The starting design is a 121-residue nanobody that sits across the strands and a neighbouring helix of its target, a DUF4347 domain-containing protein from Blastopirellula (possibly a single domain of it).

Target sequence: MSYGQMILLTAADPWDLERLEAHLCADCEAEPEIGMLISSSPEGARFLELQWEDWAIAVVYESGDIVRQESAEIAQSFAEFREDQERIANCSQRIIVMASDDPEMEHFHDFALLIESLEKLPGAVLFDPENETFS

Starting nanobody: QVQLQESGGGLVQAGGSLRLSCAASRSNVIYPSMNWYRQPPGMQRELVATITLGGRTDYADSVKGRFTISRDRARNTVYLQMNSLKPEDTGVYYCNAEAYTFETVGLSDYWGQGTQVTVSS

A model of the two together, with the target as the first chain:
Amino acid sequence: MSYGQMILLTAADPWDLERLEAHLCADCEAEPEIGMLISSSPEGARFLELQWEDWAIAVVYESGDIVRQESAEIAQSFAEFREDQERIANCSQRIIVMASDDPEMEHFHDFALLIESLEKLPGAVLFDPENETFS
Amino acid sequence: QVQLQESGGGLVQAGGSLRLSCAASRSNVIYPSMNWYRQPPGMQRELVATITLGGRTDYADSVKGRFTISRDRARNTVYLQMNSLKPEDTGVYYCNAEAYTFETVGLSDYWGQGTQVTVSS
Repeated sequence: MSYGQMILLTAADPWDLERLEAHLCADCEAEPEIGMLISSSPEGARFLELQWEDWAIAVVYESGDIVRQESAEIAQSFAEFREDQERIANCSQRIIVMASDDPEMEHFHDFALLIESLEKLPGAVLFDPENETFS
Repeated sequence: QVQLQESGGGLVQAGGSLRLSCAASRSNVIYPSMNWYRQPPGMQRELVATITLGGRTDYADSVKGRFTISRDRARNTVYLQMNSLKPEDTGVYYCNAEAYTFETVGLSDYWGQGTQVTVSS
């Protein structure tokens, strides 16, 4: 079982991985067994990694025109009856959470705690692309 | 890793129809786009159709009005309905998906093995 979540950051104030790391450290809801640090892929893409003994989460921050275009599509298709549809449609920054495989569901609680912490970010809107639902 | 499995290819007469399917092996993975490409004999692979997360579709000019891309989101499956087939539509059809995965840490492209479509006169 892989876990994933998209979080649209609808507030105008810009974020980055360093601010996300500081927020998660201060909030202390998600407590990885090994640690949390900003890493880079071989292509130079930066991400925040939370590490347990045999499980991990990668958190990516994205912004710009492509994010705004996809946010507009998401809002049009899935936020039709939401009061914040236009705010969602204009969103130009987001977080993508990607977990390593957890076939026995031993880490679902750890994943949920991280999502709860990210939900506290200003203007955070949780979107599940698989089920096409907002929470 | 994301695995893509195509099906539905075959031999068909000109004017006929085929429906291709592509199943993605993993649920709970974010797929911003899923696409169909084709490679005609002796030619380069070309984009045929795209469907985005929000449901926007785009088509190559050569197939507009004849081909329709659609998605069953619950099954992570994309379809290509091909109507009014022409001999020029002959080729190997490949499924492609962009997906966010932990293993590559970010957005990556994944490809199926391809399915042969042959349109005879």

Numbering runs sequentially along each chain, without an antibody scheme. The nanobody's CDR3 lays Tyr100, Phe102 and Val105 on the strands, CDR1 tucks Ile30 against a largely nonpolar patch, and CDR2 meets the helix. Framework Arg73 forms a salt bridge with the target's Glu132. All structures and binding effects here are computed rather than measured, so they may be mistaken.

The first design is T52D+V105I. Thr52 hydrogen-bonds to the target's Glu73, and Val105 rests on its Phe47. Predicted affinity falls sharply, so the start remains the current lead. No reliable pose emerges, but aspartate beside Glu73 would plausibly replace a hydrogen bond with charge repulsion.

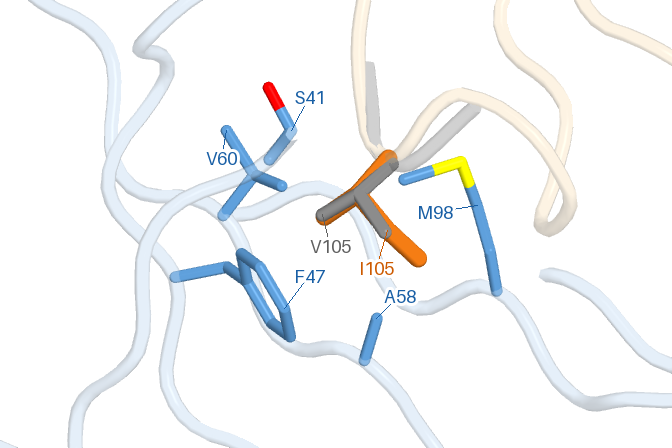
V105I near the target's Phe47 and Ala58, with the old side chain gray, the new one orange and target residues blue. In every panel, a dashed line is a polar contact in that particular model; the text goes by what most predictions agree on, which may be fewer bonds.

N28Y+G106F changes Asn28, whose backbone bonds to the target's Glu130, and Gly106, which only grazes its Met98. Predicted binding is weaker. Tyr28 lies against target Ser2, Tyr3 and Glu130, and Phe106 against Glu43 and Ala45. However, the nanobody's Arg26 loses Ser2 and its Ile30 loses Met6, suggesting that the added bulk displaces CDR1.

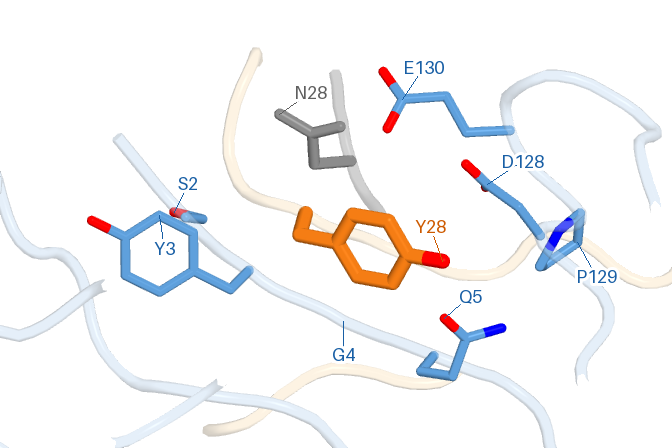
N28Y beside the target's Ser2, Tyr3 and Glu130.

V105G+G106K edits two CDR3 neighbours, the valine on target Phe47 and the glycine near Met98. This design ranks far lower. Its placement is uncertain; glycine at 105 may both remove a nonpolar contact and loosen the loop.

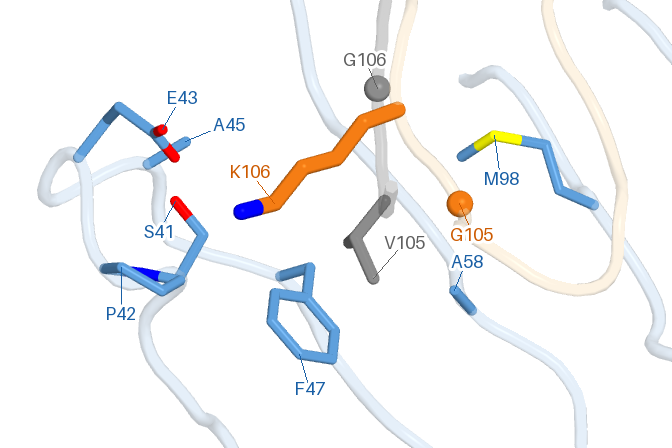
V105G+G106K laid onto the current lead's pose, with the target's Glu43, Phe47 and Met98.

In R26W+G106R, the old Arg26 hydrogen-bonds to the target's Ser2, while Gly106 skims Met98. Predicted affinity decreases. Trp26 finds no lasting partner, and Arg106 reaches target Glu43 and Ala45. In CDR1, Asn28 switches from Glu130 to Ser2 and Ile30 leaves Met6, a rearrangement that may outweigh the added contacts.

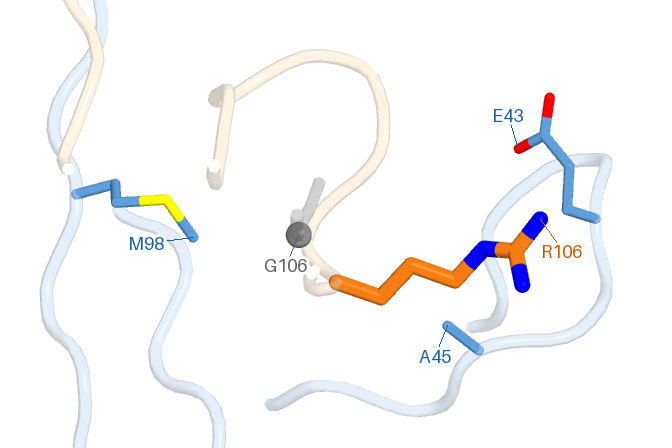
G106R near the target's Glu43, Ala45 and Met98.

V105G+G106R returns to the pair facing target Phe47 and Met98. Predicted binding is much weaker, with no dependable pose. Arg106 keeps a pose in the previous design, so the loss of Val105 is the likelier culprit.

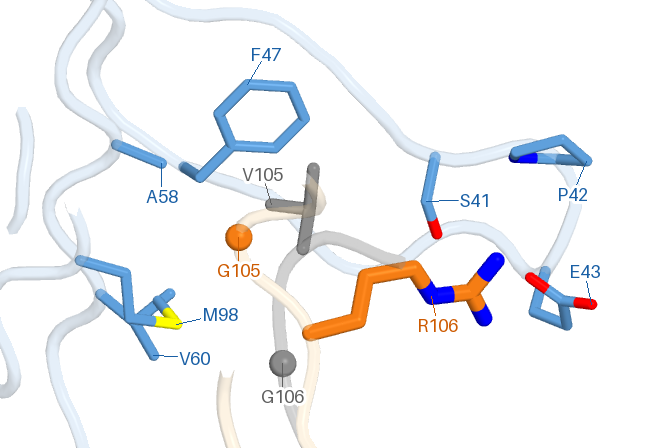
V105G+G106R laid onto the current lead's pose, alongside the target's Glu43, Phe47 and Met98.

R26S+G106L replaces the arginine bonded to target Ser2 and the glycine beside Met98. It ranks lower. Ser26 makes no stable contact, Leu106 meets target Glu43 and Ala45, and Asn28 trades Glu130 for the backbone of target Ala99. Ile30 again loses Met6, hinting that a large side chain at 106 shifts the nanobody.

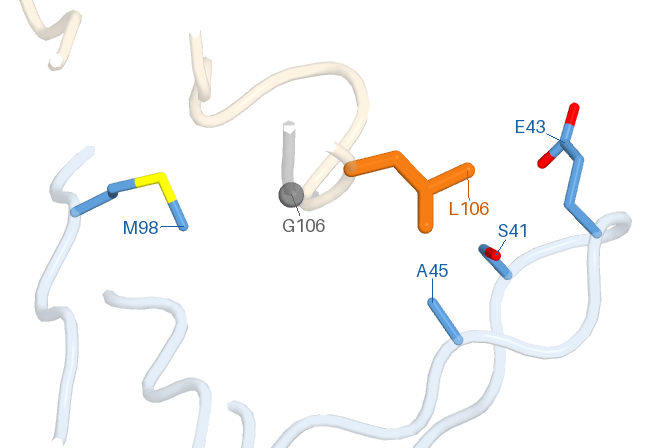
G106L with the target's Glu43, Ala45 and Met98.

N28I+G54A alters two residues that hydrogen-bond through their backbones, Asn28 to target Glu130 and Gly54 to Ser77. Predicted affinity is lower. Ala54 keeps its bond and touches target Glu73 and Ile74, but Ile28 has no steady partner and Arg26 lets go of Ser2. The cost may therefore lie in CDR1.

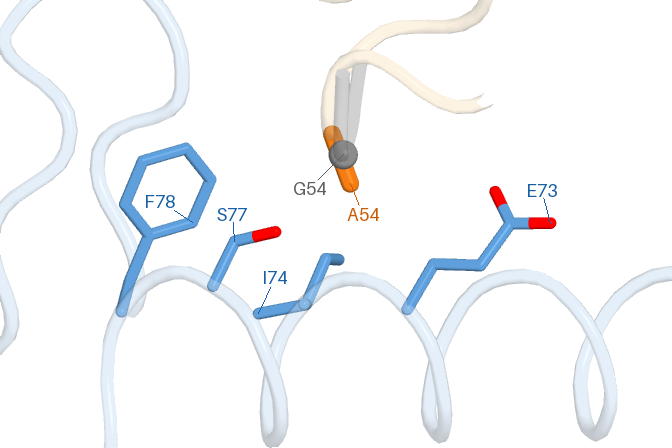
G54A against the target's Glu73, Ile74 and Ser77.

T52H+G54T changes the CDR2 residues bonded to Glu73 and Ser77 on the target's helix. Predicted affinity drops steeply. Thr54 presses against Glu73, Ile74 and Phe78, but His52 holds nothing and both hydrogen bonds vanish. This close approach probably leaves little room for larger residues.

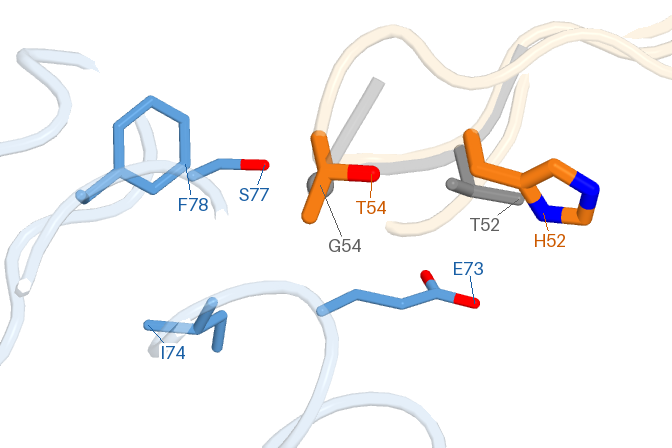
T52H+G54T near the target's Glu73, Ser77 and Phe78.

Y100W+T101S moves to CDR3, where Tyr100 hydrogen-bonds to target Glu62 and Arg94 and rests against Glu62, Ile96 and Met98, while Thr101 only brushes Met98. Predicted binding is weaker. Trp100 contacts target Met6, Arg94 and Ile96 but makes neither hydrogen bond, and Ser101 stays at the fringe of Met98. In CDR1, Asn28 loses Glu130 and Ile30 loses Met6. The missing tyrosine hydroxyl is a likely part of the cost.

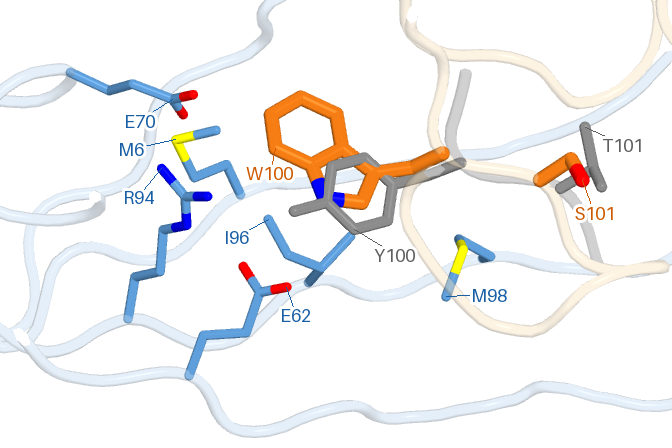
Y100W+T101S with the target's Glu62, Arg94 and Met98.

Next comes I30R+G54E. Ile30 nestles among target Gln5, Met6, Ile96 and Pro129, while Gly54 bonds to Ser77. The design ranks far lower and cannot be placed with confidence. A charge in the nonpolar patch and an acid near target Glu73 could both be costly.

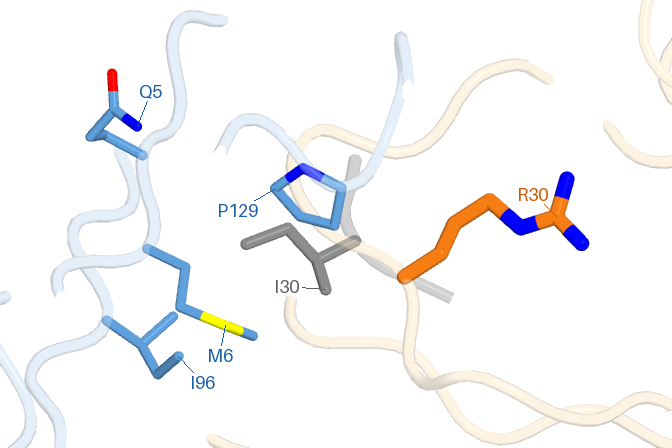
I30R among the target's Gln5, Met6, Ile96 and Pro129.

I30F+G54A puts uncharged residues at the same sites, by the target's Met6 patch and Ser77. Predicted binding weakens. Phe30 touches only Met6 and Pro129, while Ala54 keeps the Ser77 bond and meets Glu73. The nanobody's Leu53 moves from target Pro129 to Phe78, Arg56 stops packing against Glu73, and Asn28 loses Glu130, so the pair may nudge both loops out of position.

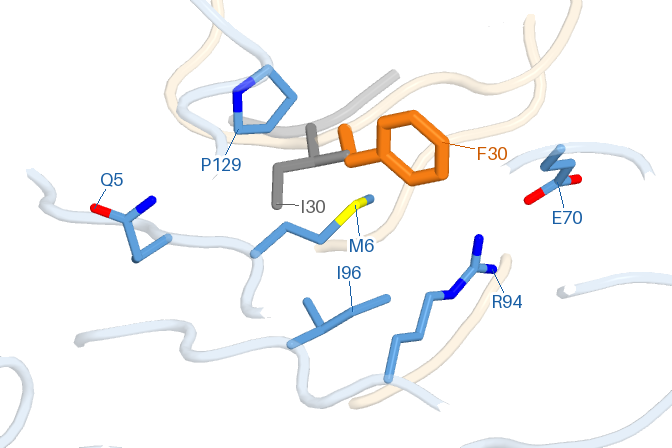
I30F near the target's Gln5, Met6, Ile96 and Pro129.

T52S+L53S shortens Thr52, bonded to target Glu73, and Leu53, which covers Met6, Ile74 and Pro129. Predicted affinity is much lower, and no clear pose results. Serine could still hydrogen-bond at 52, but it is unlikely to replace leucine's nonpolar bulk at 53.

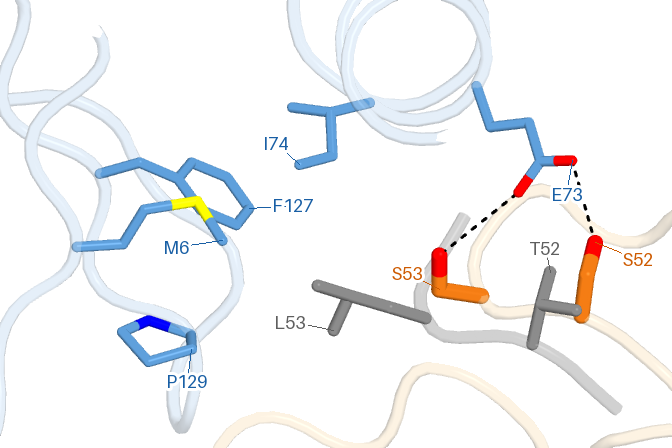
T52S+L53S with the target's Met6, Glu73 and Ile74.

I30F+V105P combines phenylalanine in place of the isoleucine on the target's Met6 patch with proline in place of the valine on Phe47. Predicted affinity increases, and this becomes the current lead. Phe30 contacts Met6, Ile96 and Pro129, and Pro105 spans Phe47 and Ala58, although Arg26 loses Ser2 and Leu53 loses Pro129. Proline may stiffen CDR3 while preserving its nonpolar contact, but neither edit is tested alone.

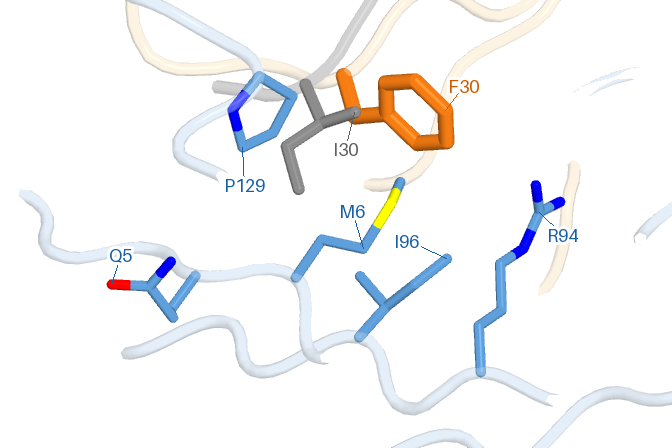
I30F beside the target's Met6, Ile96 and Pro129.

On that lead, G54A+S108E changes the glycine bonded to target Ser77 and a CDR3 serine with no regular partner. Predicted binding is far weaker. Ala54 touches Glu73 but loses the Ser77 bond, Glu108 sits against the target's like-charged Glu43, and Asn28 loses a bond to the backbone of target Ser2. Either edit could contribute.

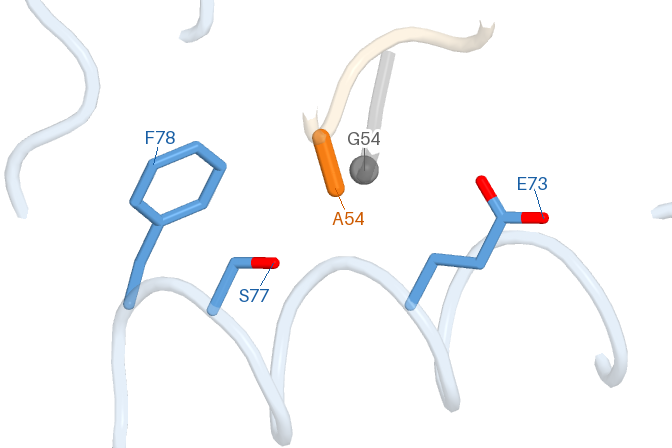
G54A near the target's Glu73, Ser77 and Phe78.

F30W+F102D swaps two rings: Phe30, on target Met6, Ile96 and Pro129, and Phe102, which covers Ala56 to Ala58 and Met98 to Ser100. The design ranks far below the current lead, without a trustworthy pose. Aspartate probably suits that mostly nonpolar surface poorly, and tryptophan may be too large at 30.

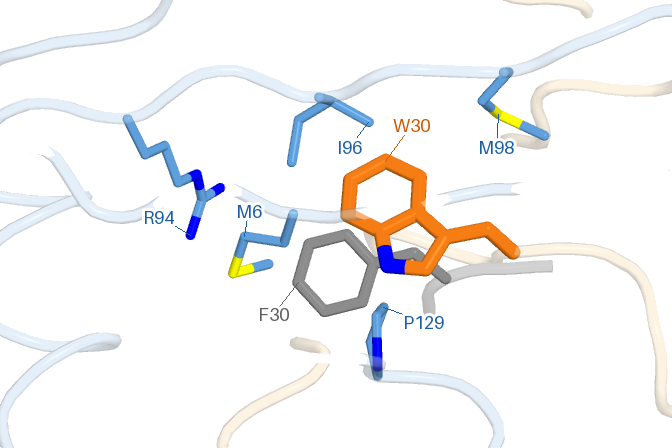
F30W with the target's Met6, Ile96 and Pro129.

T52V+F102L replaces the threonine bonded to target Glu73 and the ring over Ala58 and Met98. Predicted affinity decreases greatly. The pose is unresolved, but valine lacks threonine's hydroxyl and leucine lacks phenylalanine's flat face, and either loss could matter.

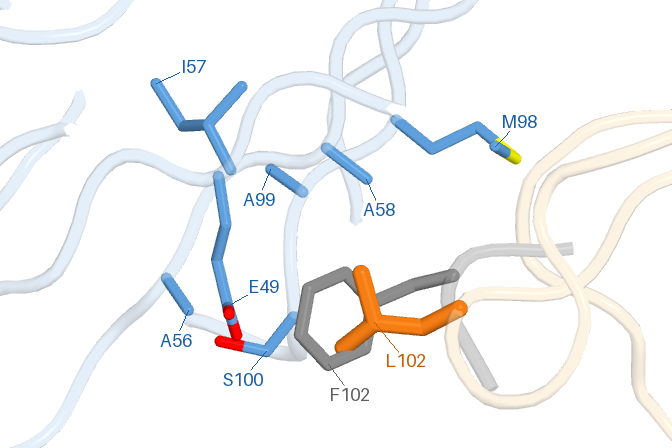
F102L by the target's Ala56, Ala58 and Met98.

F102I+P105V edits the same ring and restores valine where proline touches target Phe47 and Ala58. Predicted binding is much weaker. Ile102 no longer reaches target Ala56 and Ile57, and Val105 keeps only Phe47. Reduced coverage of the strands is a likely reason.

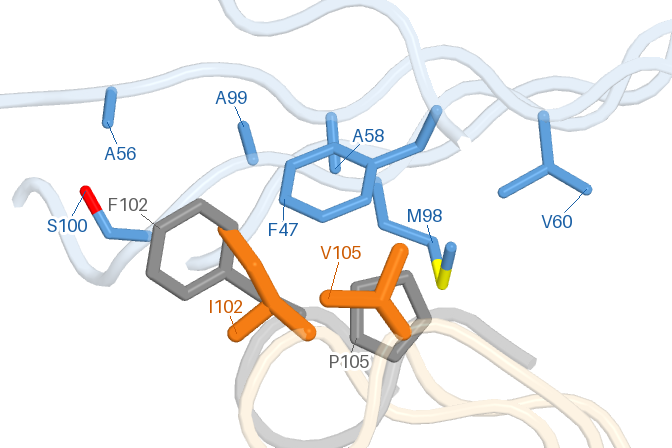
F102I+P105V near the target's Phe47, Ala56 and Ala58.

P32R+S108E changes CDR1's Pro32, which just brushes target Glu70, and the unengaged Ser108. Predicted affinity is higher, and both edits join the current lead. Arg32 forms a salt bridge with Glu70, and Phe30 gains contact with target Gly4, Gln5 and Met98. Glu108 again lies near the target's negative Glu43, so the salt bridge is the more plausible benefit, though the edits are not separated.

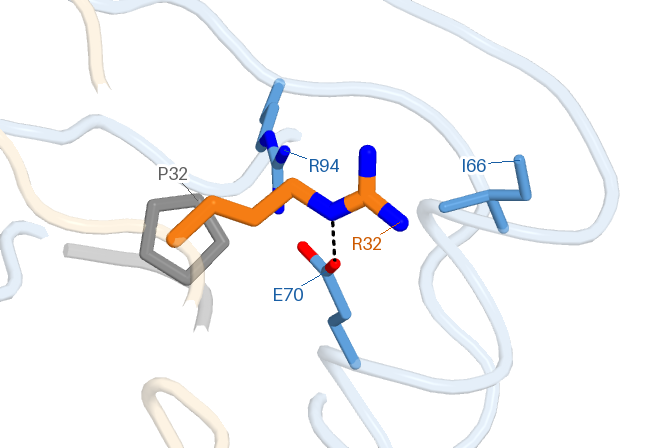
P32R beside the target's Ile66, Glu70 and Arg94.

The best design overall carries I30F+P32R+V105P+S108E. It ranks far higher than the start, and its interface is predicted with confidence.

Final nanobody: QVQLQESGGGLVQAGGSLRLSCAASRSNVFYRSMNWYRQPPGMQRELVATITLGGRTDYADSVKGRFTISRDRARNTVYLQMNSLKPEDTGVYYCNAEAYTFETPGLEDYWGQGTQVTVSS

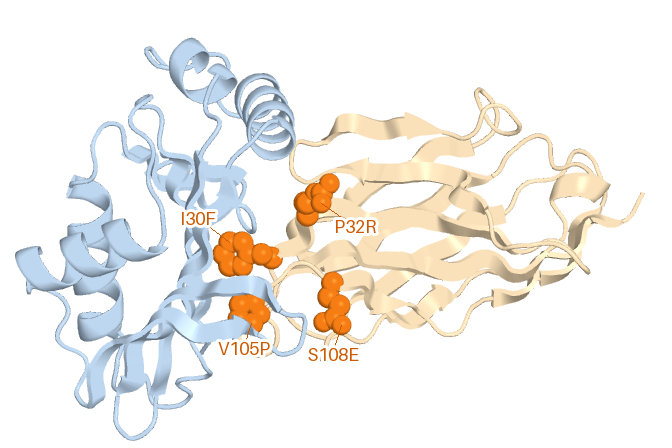
The final complex, with the target pale blue, the nanobody pale orange and the changed side chains as orange spheres.

Against this target, the predictions favor nonpolar packing on the strands and polar partners for the surrounding glutamates. On the nanobody, that means phenylalanine at 102, leucine at 53, and phenylalanine at 30 paired with proline at 105. Tyr100 adds a ring and a hydroxyl for target Glu62 and Arg94. Along the helix, the predictions favor the small Thr52 and Gly54, which hydrogen-bond to target Glu73 and Ser77. Arginines at 32, 56 and 73 pair with the target's Glu70, Glu73 and Glu132.

Because the edits come in pairs, the warnings are inferences. The predictions disfavor charge at 30 or 102, acids at 52 or 54, aliphatic replacements for Phe102, tryptophan at 100, serine at 53, glycine at 105, and added bulk at 54 or 106.